The target is a bacterial histidine phosphatase family protein.

Target sequence: MADDQPPSAPVVIYLTRHAEKNSGPDPALSERGLLRARNIATMLRRAGIAHIYATPFRRAHQTAEALALRMSLTVESYDPGAQAAFARHLLALGGNALVVGHTDTLPELISLLGGTPGMPFLETDFDRVYQLVVAADGLVTTTLLASLP

Starting antibody Fv, numbered sequentially along each chain: VH: EVQLQESGPSLVKPSQTLSLTCSVTGDSITRDKWSWIRKFPGNKLEYMGYIDPFGKPYYHPSLKSRISITRDTSKNQHYLQLSSVTTEDTATYYCANFIGSYWGEGTLVTVSA VL: DIVLTQSPATLSVTPGDSVSLSCRASQSIDISFHWYQQKSHESPRLLIKYISMLASGIPSRFSGSGSGTDFTLSINSVETEDFGMYFCQQTYSSSVTFGGGTKLEIK

Structure prediction before any mutation:
Amino acid sequence: MADDQPPSAPVVIYLTRHAEKNSGPDPALSERGLLRARNIATMLRRAGIAHIYATPFRRAHQTAEALALRMSLTVESYDPGAQAAFARHLLALGGNALVVGHTDTLPELISLLGGTPGMPFLETDFDRVYQLVVAADGLVTTTLLASLP
Amino acid sequence: EVQLQESGPSLVKPSQTLSLTCSVTGDSITRDKWSWIRKFPGNKLEYMGYIDPFGKPYYHPSLKSRISITRDTSKNQHYLQLSSVTTEDTATYYCANFIGSYWGEGTLVTVSA
Amino acid sequence: DIVLTQSPATLSVTPGDSVSLSCRASQSIDISFHWYQQKSHESPRLLIKYISMLASGIPSRFSGSGSGTDFTLSINSVETEDFGMYFCQQTYSSSVTFGGGTKLEIK
């Protein structure tokens, strides 16, 4: 009777914390963090990523950089203070995305996208990769994946 | 652009409930987190609490037993209630968005017998 | 609660000096750290959000840095309009807190 719309392909958004980092202000990734970033690139190489976003911190950009190079994409900065607007942008964008954020900002962003952030991050949690599958009707399915060290 | 304005009484007697309104224009209150902050004599700021885009409030632990932050989305307003006030609650009260890009002008509330 | 300790309490300088204001957190926080200015009879004004991101309309002589527990606001060549109170804030916890403030005053 009333279900007359063909389903659109879902938009899939991947969200992860920056990988392991050195100490100091605005630190780069450590050797371990660079390995994790490469493993994230391997993990997502066939995920159809069309857009890559990171907060304007060195560790966040570097976490996305291996995938960006592999896909011939740029890492675009986003403002962690304007996450409601960013969430609306991601939902309207029309393509799969990787988003790199922080322990203190990702749970809110996941919730704004309609996902389920689950347990709070520990400071040692570097391997969470949230997969949010956003259907055309706005239903969001959250799956928590793990990146390799 | 976005504007905030506090309103309410400037004088409250001890043991009463202080009630303030923040009126927001230029954006929907469902699109940000909205805060109440107060400034005591002596230039000390205290963050009192906020209400999130879903209507859930979060409070400073020292105020948790006395504070209520609510909203009315049809009026685009959010509200502060602070019960059982004492003279130590005398302060200038501000409303703001969460990462304080926008602030009201503030309203001085004196608690005096 | 996360306690933010600002130092010094008062900083007396001459216009043209470059200064640094310090804020130390009682526990490590990630990026949810902000700086505000408040002049007499005015509402607070956001200067720096997320450690180092300059807020809209703020002059480039202001900058922020830090990580973990130690954060700094720097003002390169203080101007007369910069005198007033400065507050740090953390929003890492849902129990948001401000520091005790630093008064920047003319020498």

Every structure and effect described here comes from a computational prediction, not from a measurement.

## Design 1

Problem: How does light-chain D30E/I31L/S52D, in CDR-L1 and CDR-L2, compare with the starting antibody, the first parent?

Solution: It is expected to be a much weaker binder, so the parent stays. In the parent, light-chain Asp30 forms a salt bridge with target Arg59, Ile31 nestles against target Phe57, Pro80, His102 and Thr105, and Ser52 grazes target Phe57. The variant cannot be placed reliably on the target, so its contacts are unknown, and no single substitution can be blamed.

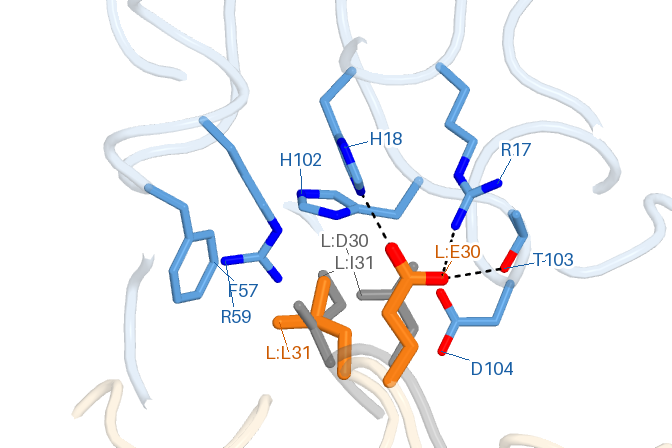
Light-chain D30E/I31L, with old side chains in gray, new ones in orange, and target residues including Phe57, Arg59 and His102 in blue. Throughout, dashed lines are the polar contacts of just the one model drawn; a bond that most other predictions lack is treated as absent in the text.

## Design 2

Problem: What does heavy-chain K33R/Y58S, in CDR-H1 and CDR-H2, do?

Solution: It is expected to make little difference and is not adopted. Arginine at heavy-chain position 33 preserves the lysine's salt bridge to Glu108 on a target helix, suggesting that either positive side chain serves. Heavy-chain position 58 makes no consistent target contact as tyrosine or serine.

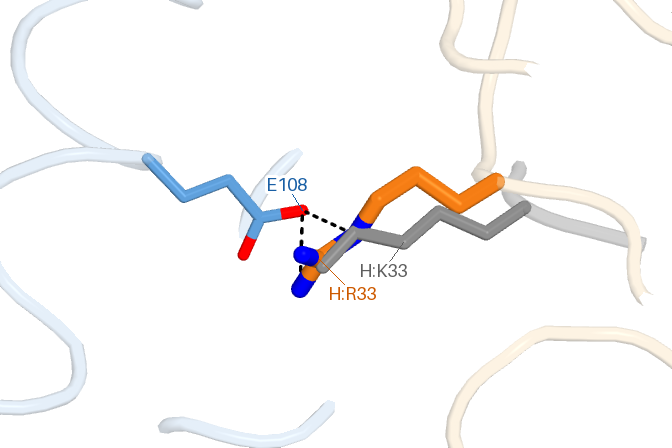
Heavy-chain K33R beside target Glu108.

## Design 3

Problem: How does light-chain D30H/I31S/Y92N, in CDR-L1 and CDR-L3, fare?

Solution: The calculation strongly disfavors it, and the parent is kept. The light chain gives up the carboxylate paired with target Arg59, the hydrophobic side chain against target Phe57 and Pro80, and a tyrosine that rests on target Asp104 and hydrogen-bonds to Glu123. Any of these losses could matter, but no dependable binding arrangement emerges to distinguish them.

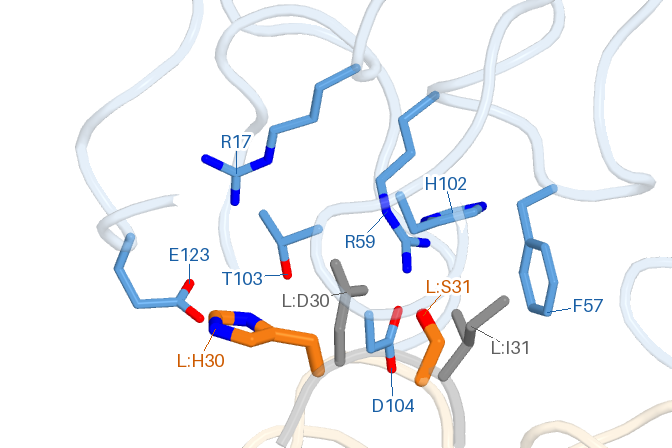
Light-chain D30H/I31S laid onto the parent's pose, near target Phe57, Arg59 and Asp104.

## Design 4

Problem: What follows from combining heavy-chain R31I in CDR-H1 with light-chain S32H in CDR-L1?

Solution: The pair is expected to hurt greatly and is dropped. Heavy-chain Arg31 lies near target Arg88, so removing its charge could ease repulsion. However, light-chain Ser32 hydrogen-bonds to target Asp104 through both backbone and side chain, and a bulky histidine may not fit there. This is tentative, since both residues change together and the variant's placement is uncertain.

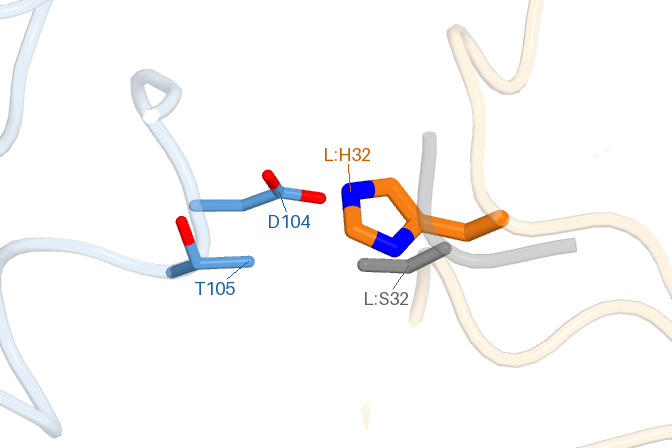
Light-chain S32H with target Asp104 and Thr105.

## Design 5

Problem: Does light-chain D30S/I31T/Y92N help or hurt?

Solution: It is expected to hurt badly, leaving the parent in place. Threonine keeps the branched shape of light-chain Ile31 but is smaller and more polar, while serine at position 30 cannot form a salt bridge. With no trustworthy model of this complex, it is only an inference that CDR-L1 needs an acid beside a hydrophobic residue.

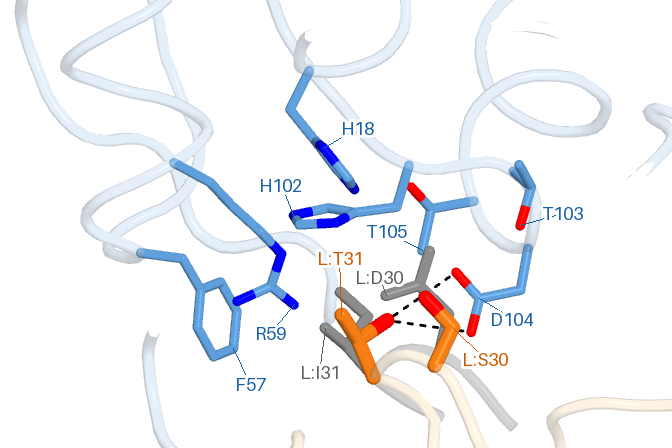
Light-chain D30S/I31T among target Phe57, Arg59, His102 and Thr105.

## Design 6

Problem: What is the effect of light-chain S52F alone, in CDR-L2?

Solution: This substitution is favored by the calculation, and the design becomes the parent. Where serine only brushes target Phe57, phenylalanine lies against both Pro56 and Phe57. The nonpolar rings of this target loop suit an aromatic partner, so covering them probably explains the gain.

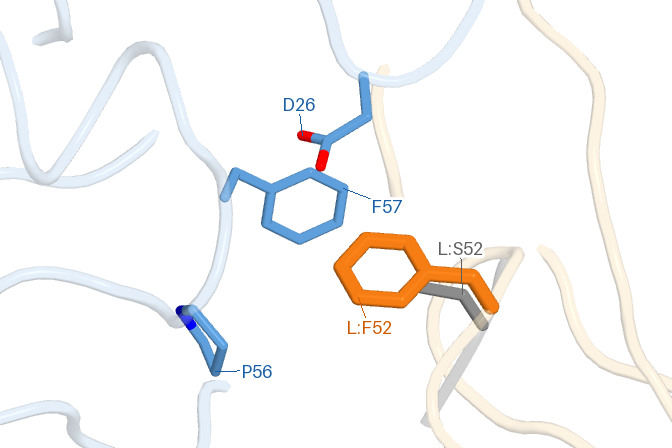
Light-chain S52F beside target Asp26, Pro56 and Phe57.

## Design 7

Problem: How does the new parent respond to light-chain Y50W/Y92D, in CDR-L2 and CDR-L3?

Solution: A weaker binder is expected, so neither substitution is kept. Light-chain Tyr50 sits against target Phe57, Pro80 and Gly81 and hydrogen-bonds to the Pro80 backbone. Tryptophan retains that packing and reaches target Thr105, but bonds to Asp79 instead, and light-chain Met53 loses touch with target Pro80. Meanwhile, light-chain Asp92 replaces packing against target Asp104 with a nearby like charge. Either change could be costly.

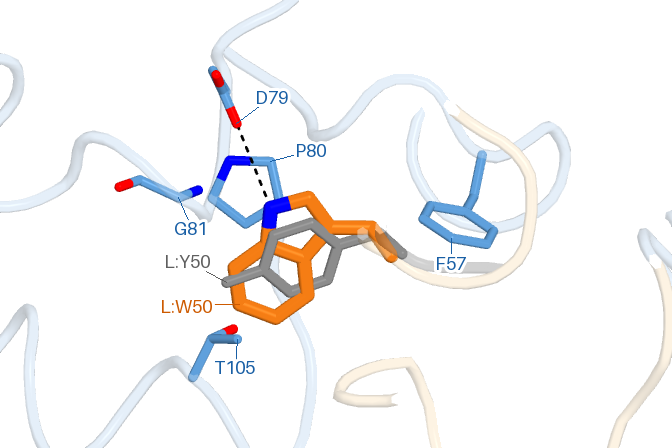
Light-chain Y50W with target Phe57, Asp79, Pro80, Gly81 and Thr105.

## Design 8

Problem: What happens with light-chain Y50Q on its own?

Solution: It is disfavored by the calculation, and tyrosine stays. Glutamine still touches target Pro80 but loses the hydrogen bond to its backbone and the packing against Phe57 and Gly81. A new contact between light-chain Asp30 and target His102 does not compensate. Tyrosine appears to suit this loop because it supplies both a flat ring and a well-placed hydroxyl.

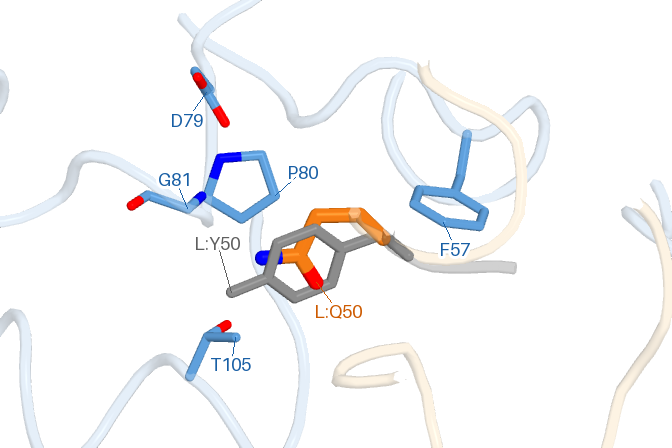
Light-chain Y50Q near target Phe57, Pro80 and Gly81.

## Design 9

Problem: Is light-chain I31Y/Y50W/M53I, spanning CDR-L1 and CDR-L2, expected to strengthen or weaken binding?

Solution: It is expected to be a weaker binder and is set aside. Light-chain Tyr31 contacts target Phe57 and His102 but, unlike isoleucine, misses Pro80 and Thr105. Light-chain Trp50 again bonds to target Asp79 instead of the Pro80 backbone, and light-chain Ile53 keeps target Pro56 but loses Pro80. Although light-chain Ser67 gains contact with target Pro25, hydrogen bonds from light-chain Asp30 to target Thr103 and from the light-chain Ser32 backbone to target Asp104 disappear. The larger rings may be displacing CDR-L1.

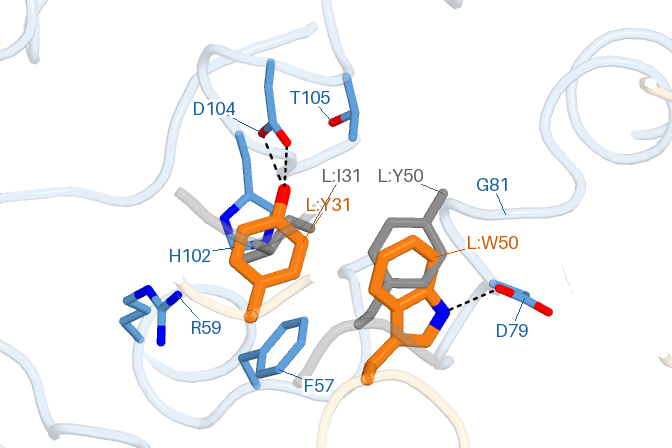
Light-chain I31Y/Y50W among target Phe57, Asp79, His102 and Asp104.

## Design 10

Problem: What does light-chain D30E/Y92S do?

Solution: It is expected to help, and both substitutions pass into the parent. Light-chain Glu30 forms a salt bridge with target Arg17 in place of Arg59, keeps the hydrogen bond to Thr103, and adds bonds to His18, His102 and the Thr103 backbone. Its extra methylene plausibly carries the carboxylate further into this polar site. Light-chain Ser92 only skims target Asp104, where tyrosine packs, and its share of the effect is not isolated. D30E also appears in Design 1, so that result probably reflects the accompanying residues.

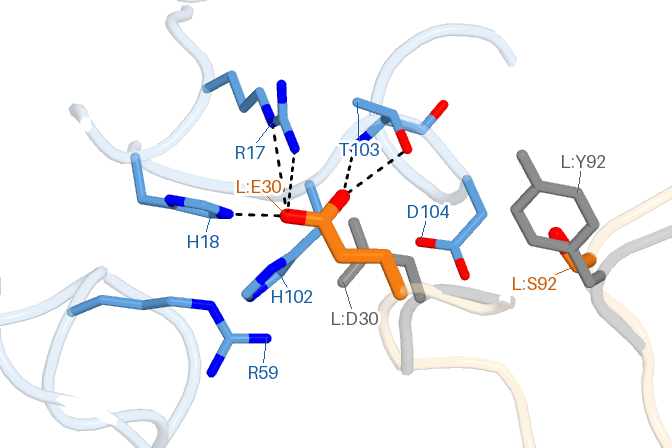
Light-chain D30E/Y92S with target Arg17, His18, Arg59, His102, Thr103 and Asp104.

## Design 11

Problem: How does light-chain E30Y compare with this parent?

Solution: The calculation disfavors it, so glutamate remains. Tyrosine leans on target Thr103, Asp104 and Glu123 but forfeits the salt bridge to Arg17 and the surrounding hydrogen bonds. That polar network seems to be worth more than aromatic packing and relief from the like charge of target Asp104.

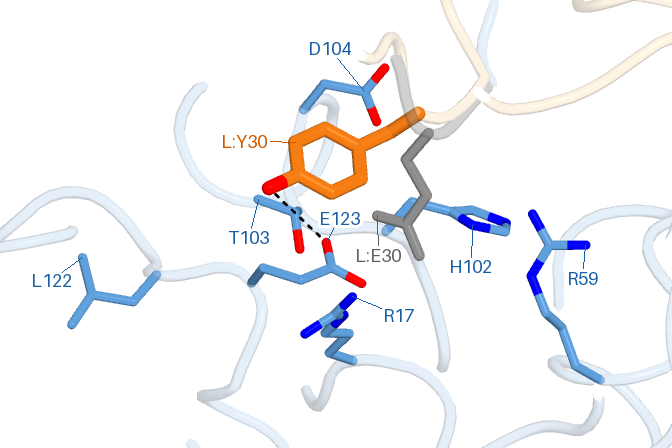
Light-chain E30Y near target Arg17, Thr103, Asp104 and Glu123.

## Design 12

Problem: What is the outcome of light-chain E30Q/F52Y/M53I?

Solution: A much weaker binder is expected, and the parent is unchanged. Light-chain Gln30 touches target Asp104 and hydrogen-bonds to Arg17, but lacks the salt bridge and the bonds to His18, His102 and Thr103. Light-chain Tyr52 keeps target Phe57 and adds Asp26, while light-chain Ile53 loses target Pro80 and scarcely reaches Pro56. Light-chain Tyr50 gains a bond to the target Gly81 backbone. The missing charge is a likely cause, though the CDR-L2 substitutions may contribute.

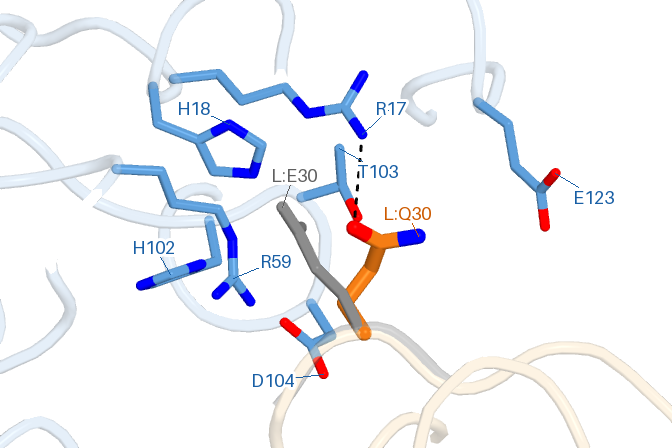
Light-chain E30Q with target Arg17, His18, His102 and Thr103.

## Design 13

Problem: How does heavy-chain P53Y/P57T/S101K, in CDR-H2 and CDR-H3, fare?

Solution: The calculation favors it, and all three substitutions are carried forward. Heavy-chain Pro53 hardly meets target Leu112, whereas tyrosine spreads across Ala84, Glu108 and Leu112 on the target's helical surface. Heavy-chain positions 57 and 101 have no persistent target contact before or after. The added packing is therefore the likeliest explanation, although P53Y is not tested alone.

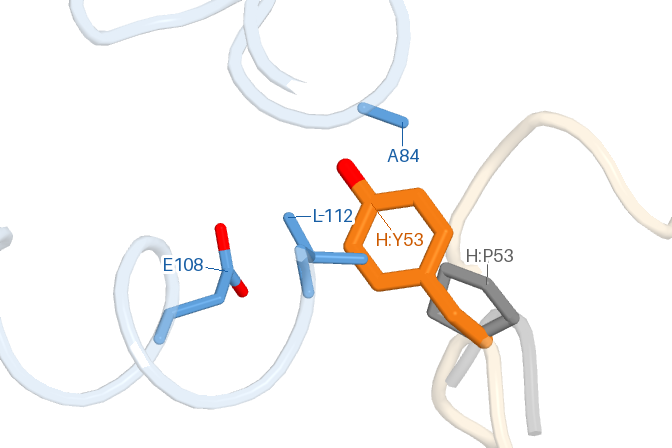
Heavy-chain P53Y beside target Ala84, Glu108 and Leu112.

## Design 14

Problem: What comes of heavy-chain K33Y/Y53F/F98E, with one substitution in each heavy-chain CDR?

Solution: It is strongly disfavored by the calculation and is not kept. All three changes involve target Glu108. Heavy-chain Tyr33 trades the salt bridge for a hydrogen bond and packing. Heavy-chain Phe53 retains target Ala84 and Leu112 but no longer touches Glu108. Heavy-chain Glu98 brings a negative charge close to it, from a position that otherwise makes no stable contact. Together these suggest that target Glu108 prefers positive surroundings.

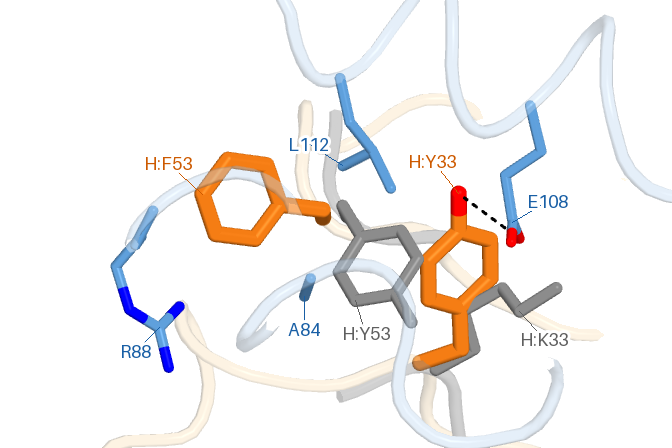
Heavy-chain K33Y/Y53F with target Ala84, Arg88, Glu108 and Leu112.

## Design 15

Problem: Does heavy-chain F54W, in CDR-H2, help or hurt when joined with light-chain E30D/Y50N?

Solution: The combination is expected to hurt, so the parent stands. Heavy-chain Trp54 covers target Ser111 and Leu112, as phenylalanine does. Light-chain Asp30 remains well hydrogen-bonded but switches from target Arg17 back to Arg59 and loses His18. Light-chain Asn50 retains only packing against target Pro80, echoing glutamine in Design 8, which probably explains part of the decline. Elsewhere, light-chain Ser32 gains packing against target Asp104, and light-chain Ser28 loses its bond to target Glu123.

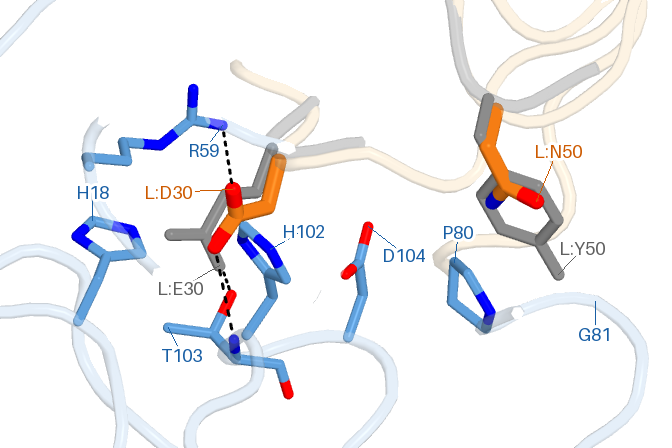
Light-chain E30D/Y50N among target His18, Arg59, Pro80 and Gly81.

## Design 16

Problem: What is the effect of heavy-chain Y53R/I99W, in CDR-H2 and CDR-H3, together with light-chain I31R?

Solution: This design is expected to be a far weaker binder and is discarded. The antibody is modelled in a different position. Light-chain Arg31 leaves the isoleucine's niche to contact target His61 and the Pro56 backbone. Heavy-chain Trp99 now rests on target Phe57 and Pro80, whereas isoleucine merely grazes Gly81. Heavy-chain Arg53 meets target Thr103 and Asp104 instead of the helical surface. A long, charged side chain may be unsuited to the niche at light-chain position 31, but the rearrangement obscures individual effects.

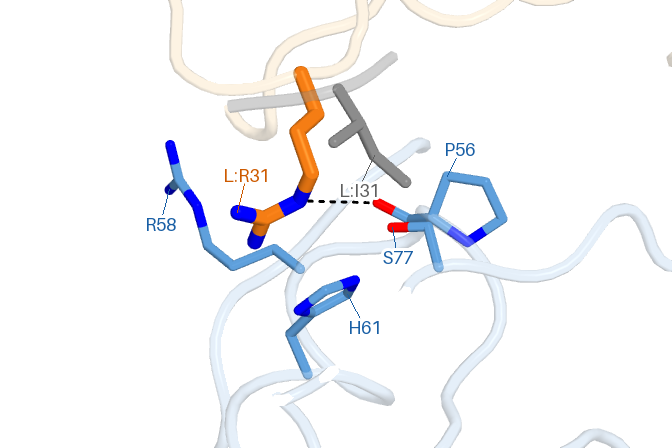
Light-chain I31R, with the parent laid onto this design's pose, near target Pro56, Arg58, His61 and Ser77.

## What the target wants

Design 13 is the best overall and is expected to be a much stronger binder than the starting antibody. It carries light-chain D30E/S52F/Y92S and heavy-chain P53Y/P57T/S101K, and its interface is predicted with confidence.

Final sequence: VH: EVQLQESGPSLVKPSQTLSLTCSVTGDSITRDKWSWIRKFPGNKLEYMGYIDYFGKTYYHPSLKSRISITRDTSKNQHYLQLSSVTTEDTATYYCANFIGKYWGEGTLVTVSA VL: DIVLTQSPATLSVTPGDSVSLSCRASQSIEISFHWYQQKSHESPRLLIKYIFMLASGIPSRFSGSGSGTDFTLSINSVETEDFGMYFCQQTSSSSVTFGGGTKLEIK

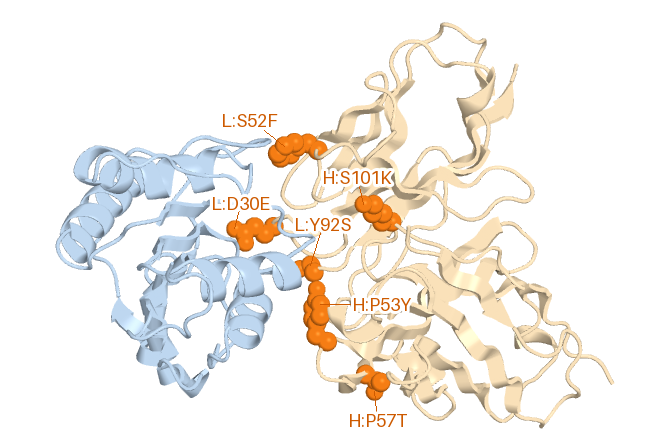
The whole final complex, with the target in pale blue, the binder in pale orange and side chains that differ from the start as orange spheres.

In CDR-L1, the predictions favor glutamate at light-chain position 30, reaching target Arg17, His18 and Thr103. They also favor retaining hydrophobic light-chain Ile31 against target Phe57 and Pro80, and small, polar light-chain Ser32 at target Asp104, although these two are only ever changed alongside other residues. In CDR-L2, they favor aromatic rings, with light-chain Tyr50 bonded to the target Pro80 backbone and light-chain Phe52 over target Pro56 and Phe57. Beside them, flexible light-chain Met53 spans target Pro56 and Pro80.

On the heavy chain, the predictions favor lysine or arginine at position 33 to pair with target Glu108, and aromatic residues at positions 53 and 54 to cover the helical surface around target Leu112.

The clearest things to avoid are a neutral residue at light-chain position 30 and an amide in place of light-chain Tyr50. On the less direct evidence of combined substitutions, the predictions also disfavor tryptophan at light-chain position 50, isoleucine at light-chain position 53, and additional acids beside target Asp104 or Glu108.